The target was a DUF2492 family protein.

Target sequence: MEQLHAHEVLHMMEGNSYSEASLKEAIVKTFGEDQRFYTCSAENMDADELIVFLKQKGKFMPVENGFTVDITKVCNH

Starting minibinder: SYKNLSEREKRILRRIEDILEHMFYRADRLLRFLERNFPNDPRFRRIMRIIRIIMRILKMMVRFIDELLN

All structures and outcomes described here were computed, not measured in the lab.

## Design 1: D18E and R32P

Swapping in D18E and R32P, both in the binder's first helix, weakened predicted binding. Asp18 had formed a salt bridge with target Lys59 and rested against Lys73, while Arg32 had paired with target Glu2 and hydrogen-bonded to Tyr38. The variant could not be placed reliably. Proline removes the charge and disrupts helices, making it a plausible culprit.

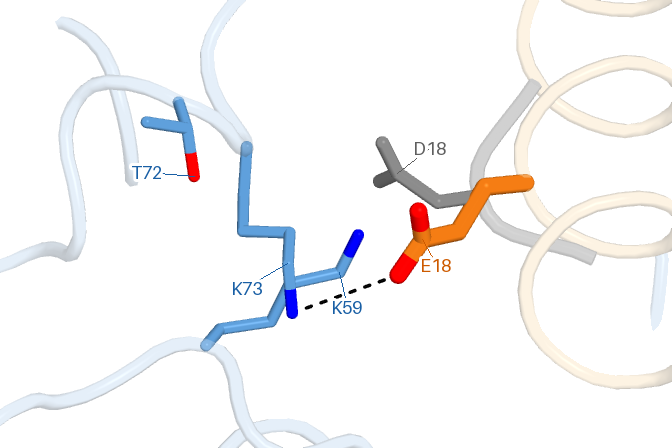
D18E beside target Lys59, Thr72 and Lys73, with the old side chain gray, the new one orange and target residues blue. Throughout, dashed lines are the polar contacts of just the one model drawn; only those that persist from model to model count as bonds in the text.

## Design 2: E21Y and K59V

With E21Y and K59V, predicted binding was far weaker than for the starting design. Binder Glu21 had formed salt bridges with target Lys57 and Lys59. The binder's own Lys59, in its second helix, had paired with target Glu43 and leaned on Cys40. Neutral replacements cannot keep those charge pairs, which may explain why no dependable pose emerged.

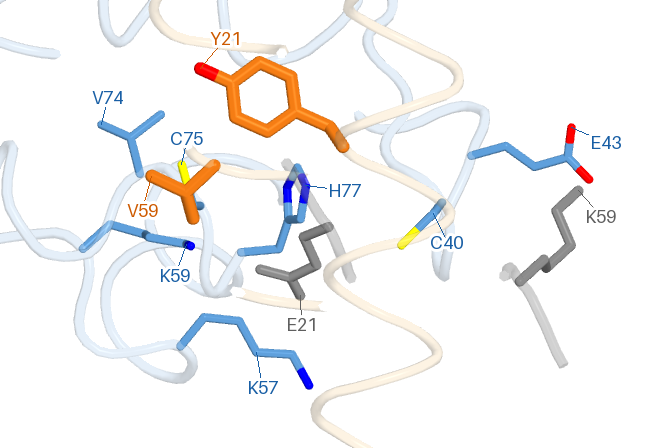
E21Y and K59V with target Cys40, Glu43, Lys57, Lys59, Val74, Cys75 and His77.

## Design 3: F24V and D28M

The first-helix swaps F24V and D28M made predicted binding much weaker. Phe24 had lain against target His5 and Cys40, and Asp28 had hydrogen-bonded to target Tyr38. Methionine is a poor substitute in such a bond, though the variant's placement was too uncertain to show new contacts.

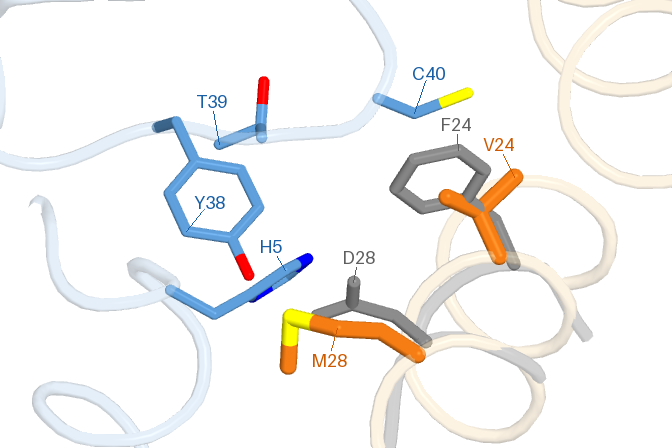
F24V and D28M, laid onto the earlier design's pose, with target His5, Tyr38, Thr39 and Cys40.

## Design 4: Y25E, R26K and D66K

Together, Y25E, R26K and D66K gave weaker predicted binding. Tyr25 had touched target His5, His7 and Cys75 and hydrogen-bonded to Glu8. Arg26 had also met Cys75, and Asp66 had paired with target Lys57. No trustworthy pose resulted, but like charges facing Glu8 and Lys57 could have been unfavorable.

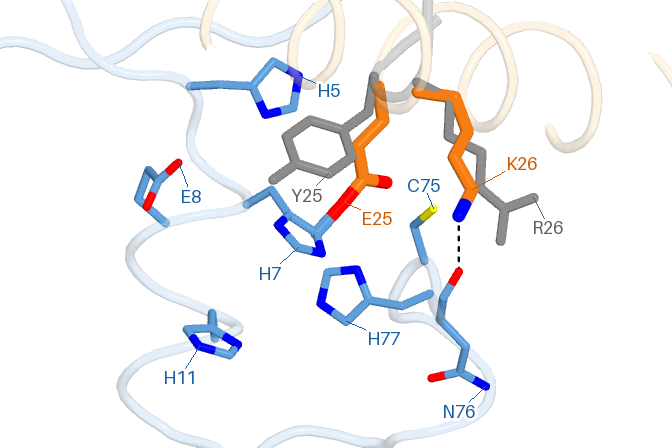
Y25E and R26K with target His5, His7, Glu8, His11, Cys75, Asn76 and His77.

## Design 5: E17Q, R32K and D66S

After E17Q, R32K and D66S, predicted binding was weaker, leaving the starting design as the incumbent. Binder Glu17 and Asp66 had both paired with target Lys57, so neutralizing them probably cost attraction. Lysine at 32 kept the charge but might not reproduce arginine's bonds to target Glu2 and Tyr38. The new contacts were unresolved.

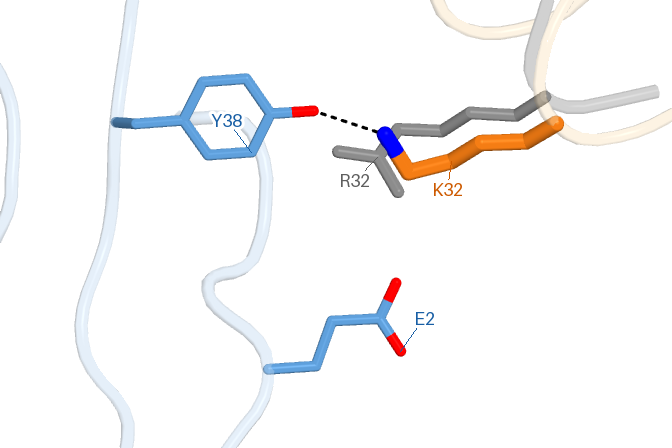
R32K beside target Glu2 and Tyr38.

## Design 6: F24S and D66E

Combining F24S and D66E strengthened predicted binding, and this design became the incumbent. Ser24 only grazed target His5 and Cys40, where phenylalanine had packed. The longer Glu66 kept the salt bridge to target Lys57 and also reached Ser41.

Nearby, binder Glu21 traded its salt bridges for a hydrogen bond to target His5 and packing against His5 and His7, while binder Tyr25 lost its hydrogen bond to target Glu8. Removing the ring may have made room for Glu21, but neither swap was tested alone.

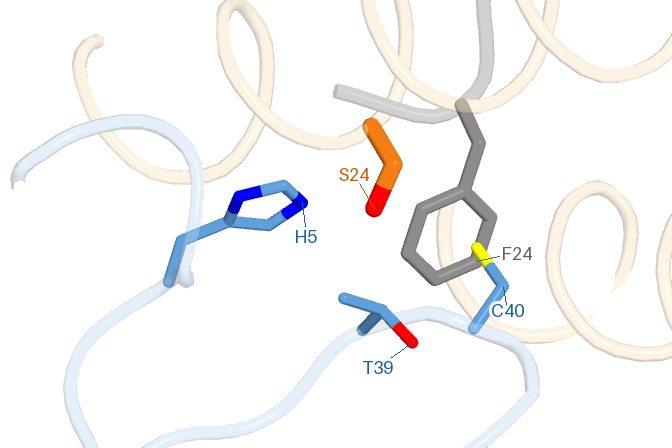
F24S with target His5, Thr39 and Cys40.

## Design 7: S24M and K59Y

S24M and K59Y left predicted binding far weaker than the new incumbent's. Methionine returned bulk to the spot beside target His5 and Cys40, and tyrosine removed the charge that had paired with target Glu43. Either could have hurt, and there was no reliable pose to inspect.

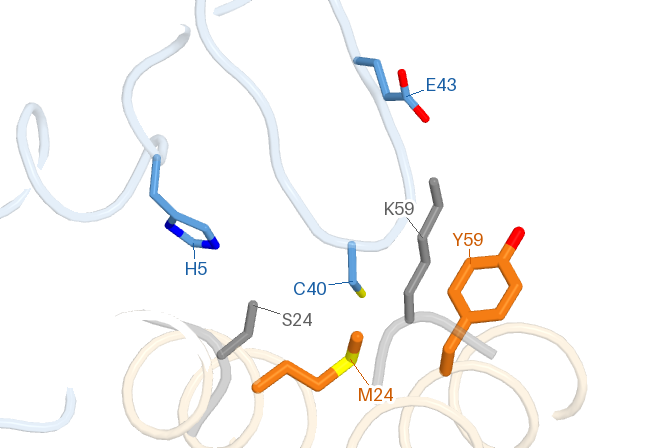
S24M and K59Y with target His5, Cys40 and Glu43.

## Design 8: H22Y and E35R

With H22Y and E35R in the first helix, predicted binding grew stronger, and both swaps were kept. His22 had touched target Cys75, and the larger Tyr22 reached His7 as well. Glu35 had lacked a stable partner, whereas Arg35 formed a salt bridge with target Glu2. These gains apparently outweighed the loss of binder Asp18's bridge to target Lys73 and binder Tyr25's contact with target His11.

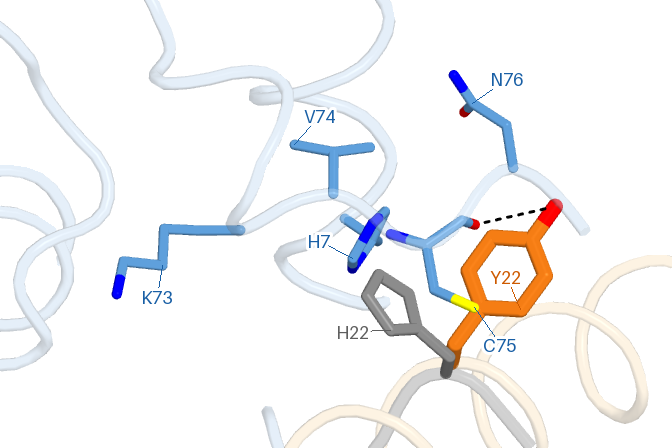
H22Y with target His7, Lys73, Val74, Cys75 and Asn76.

## Design 9: R14E, D18N and Y22D

R14E, D18N and Y22D produced stronger predicted binding and a new incumbent. Asn18 replaced aspartate's salt bridge to target Lys59 with a hydrogen bond and added another to the backbone of Lys73. Its amide can donate as well as accept hydrogen bonds, which may suit this spot.

Asp22 gave up tyrosine's packing and merely brushed target His7, Val74 and Cys75, while binder Tyr25 regained target His11. Binder position 14 had no lasting contact before or after.

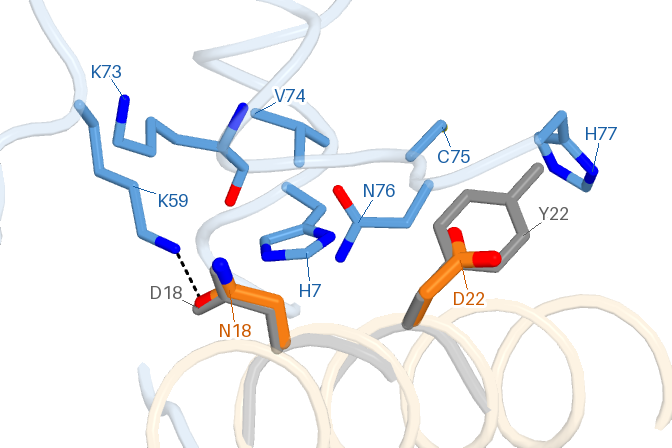
D18N and Y22D with target His7, Lys59, Lys73, Val74, Cys75, Asn76 and His77.

## Design 10: R32V and L58T

The swaps R32V and L58T sharply weakened predicted binding. Arg32 had by now only skimmed target Glu2 and Leu4, and valine made no persistent contact. Leucine and threonine at 58 both grazed target Cys40. Binder Glu21 lost its packing against target His7, but these shifts hardly explain so large a drop. Both new residues are beta-branched and may have destabilized the helices.

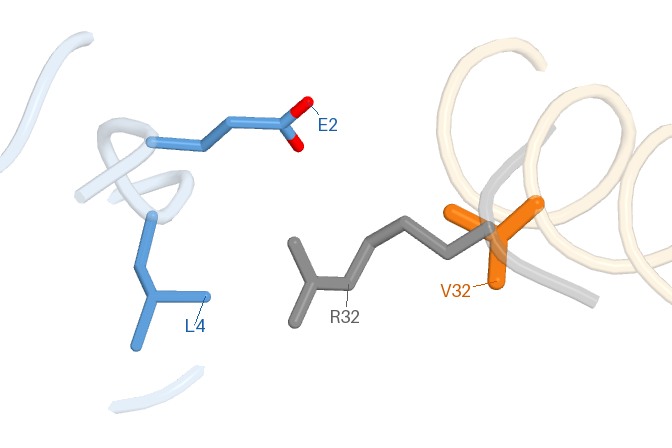
R32V beside target Glu2 and Leu4.

## Design 11: D22G and R63V

For D22G with R63V, predicted binding came out weaker. Arg63, in the second helix, had paired with target Glu43 and hydrogen-bonded to the Cys40 backbone, whereas valine scarcely reached Cys40. Position 22 remained in faint contact with target His7 and Cys75. Arginine's lost bonds are a likely cause, though glycine may also have loosened the first helix.

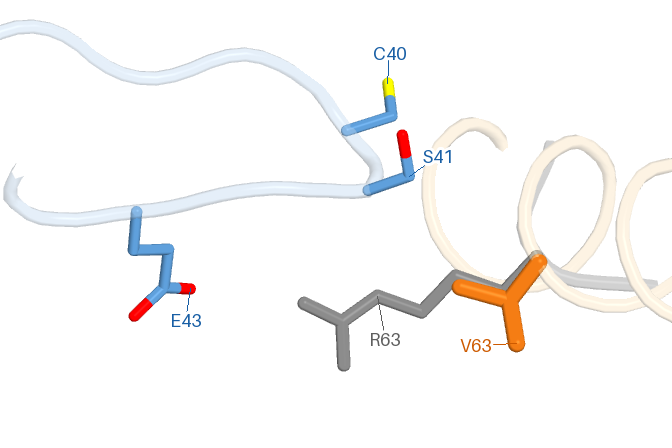
R63V with target Cys40, Ser41 and Glu43.

## Design 12: N18D and R52E

Pairing N18D with R52E weakened predicted binding. Asp18 recovered the salt bridge to target Lys59 but lost the hydrogen bond to the Lys73 backbone. Binder position 52 had no stable target contact in either form, which points toward a preference for asparagine at 18, although an indirect effect of the charge reversal remains possible.

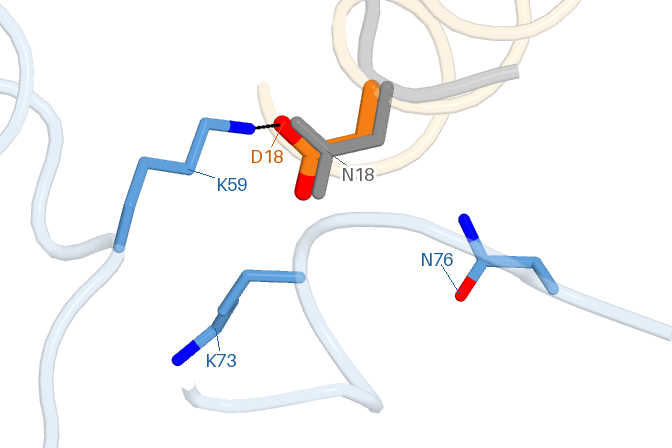
N18D beside target Lys59, Lys73 and Asn76.

## Design 13: R35E and K59H

When R35E and K59H were introduced, predicted binding became far weaker. Glu35 put a negative charge near target Glu2, where arginine had formed a salt bridge. His59 lay against target Tyr38 and Cys40 but lacked lysine's bridge to Glu43. Binder Arg32 took over the pairing with Glu2, apparently without making up the difference.

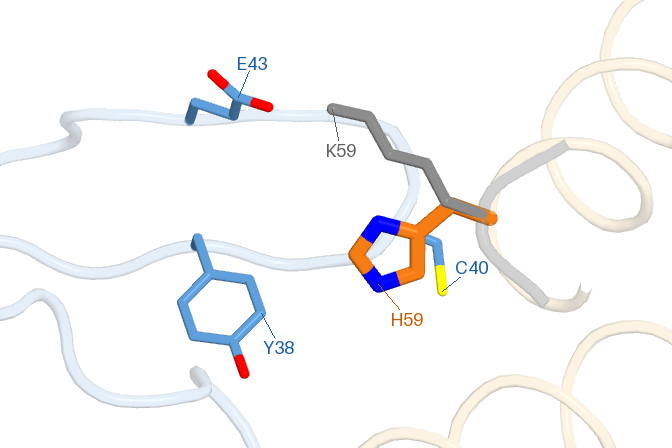
K59H with target Tyr38, Cys40 and Glu43.

## Design 14: N18D and S24H

N18D, this time with S24H, gave much weaker predicted binding. Asp18 again lost the bond to target Lys73's backbone. His24 pressed against target Tyr38 and Cys40, while binder Glu21 lost its packing against target His7. The drop exceeded that of design 12, suggesting that a ring at 24 was costly despite its added contact.

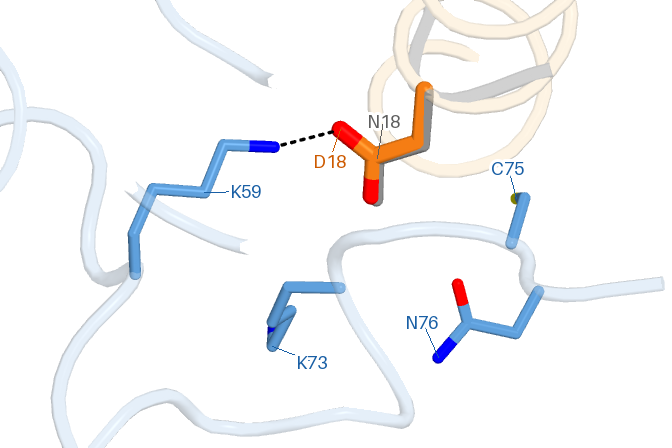
N18D with target Lys59, Lys73, Cys75 and Asn76.

## Design 15: E17D and M55I

With E17D and M55I, binding was predicted to be far weaker. The shorter Asp17 still paired with target Lys57, and Ile55 lost only methionine's glancing contact with target Tyr38. Binder Glu66 even gained a hydrogen bond to target Ser41. The contacts do not account for this result.

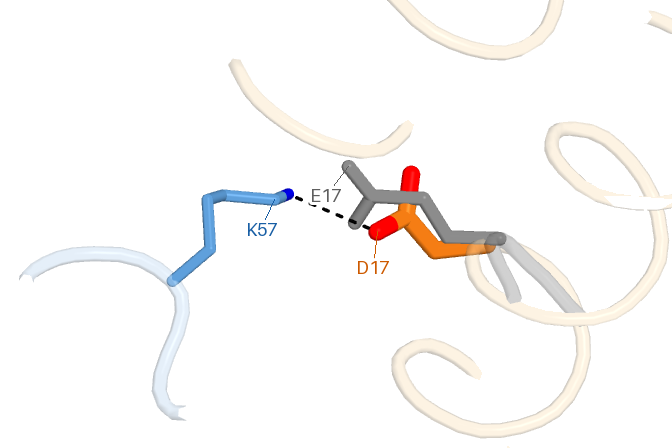
E17D beside target Lys57.

## Design 16: E21D and D28S

E21D and D28S greatly weakened predicted binding. Glu21 had nestled among target His5, His7, Thr39 and Cys40. The shorter Asp21 made hydrogen bonds in the same area but packed only against Cys40. Ser28 removed a negative charge near target Glu8, yet gave up the hydrogen bond to Tyr38. Lost reach at either position may have mattered.

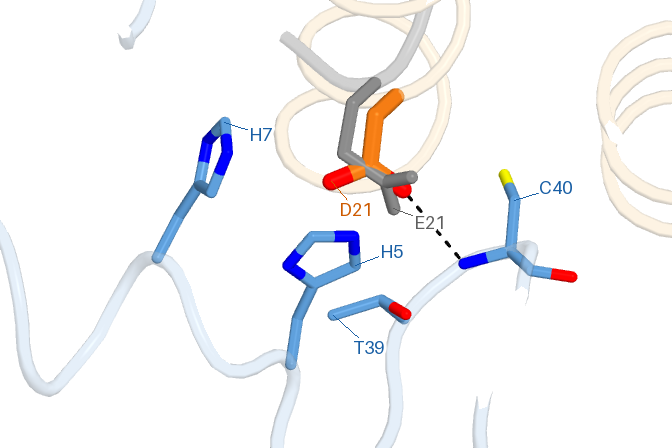
E21D with target His5, His7, Thr39 and Cys40.

## What this target wants

Design 9 was the best overall, with far stronger predicted binding than the start and a confidently modelled interface. It carried R14E, D18N, H22D, F24S, E35R and D66E.

Final sequence: SYKNLSEREKRILERIENILEDMSYRADRLLRFLRRNFPNDPRFRRIMRIIRIIMRILKMMVRFIEELLN

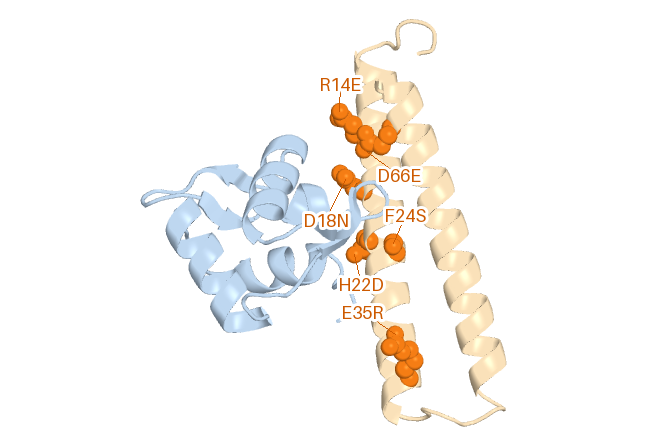
The final complex, with the target pale blue, the binder pale orange and side chains that differ from the start as orange spheres.

Because swaps always came in groups, preferences at single positions are inferences. On the binder's first helix, the predictions favor a full-length glutamate at 21 reaching target His5, His7, Thr39 and Cys40, with a small serine nearby at 24. They also favor an aromatic Tyr25 against target His5, His7, Glu8 and His11, an amide at 18 for target Lys59 and the Lys73 backbone, and Asp28 to hydrogen-bond with target Tyr38.

Around this center, the predictions favor long, complementary charged side chains: glutamates at 17 and 66 for target Lys57, arginine at 35 for target Glu2, and binder Lys59 and Arg63 for target Glu43. Binder Val62, never varied, supplied nonpolar packing against target Cys40.

The predictions argue against neutralizing or reversing those charges, shortening binder Glu17 or Glu21, adding bulk at 24, and putting proline or glycine in the first helix. They also suggest care with binder Arg32, Met55 and Leu58: these hardly touched the target in the best design, yet every design that replaced one had weaker predicted binding.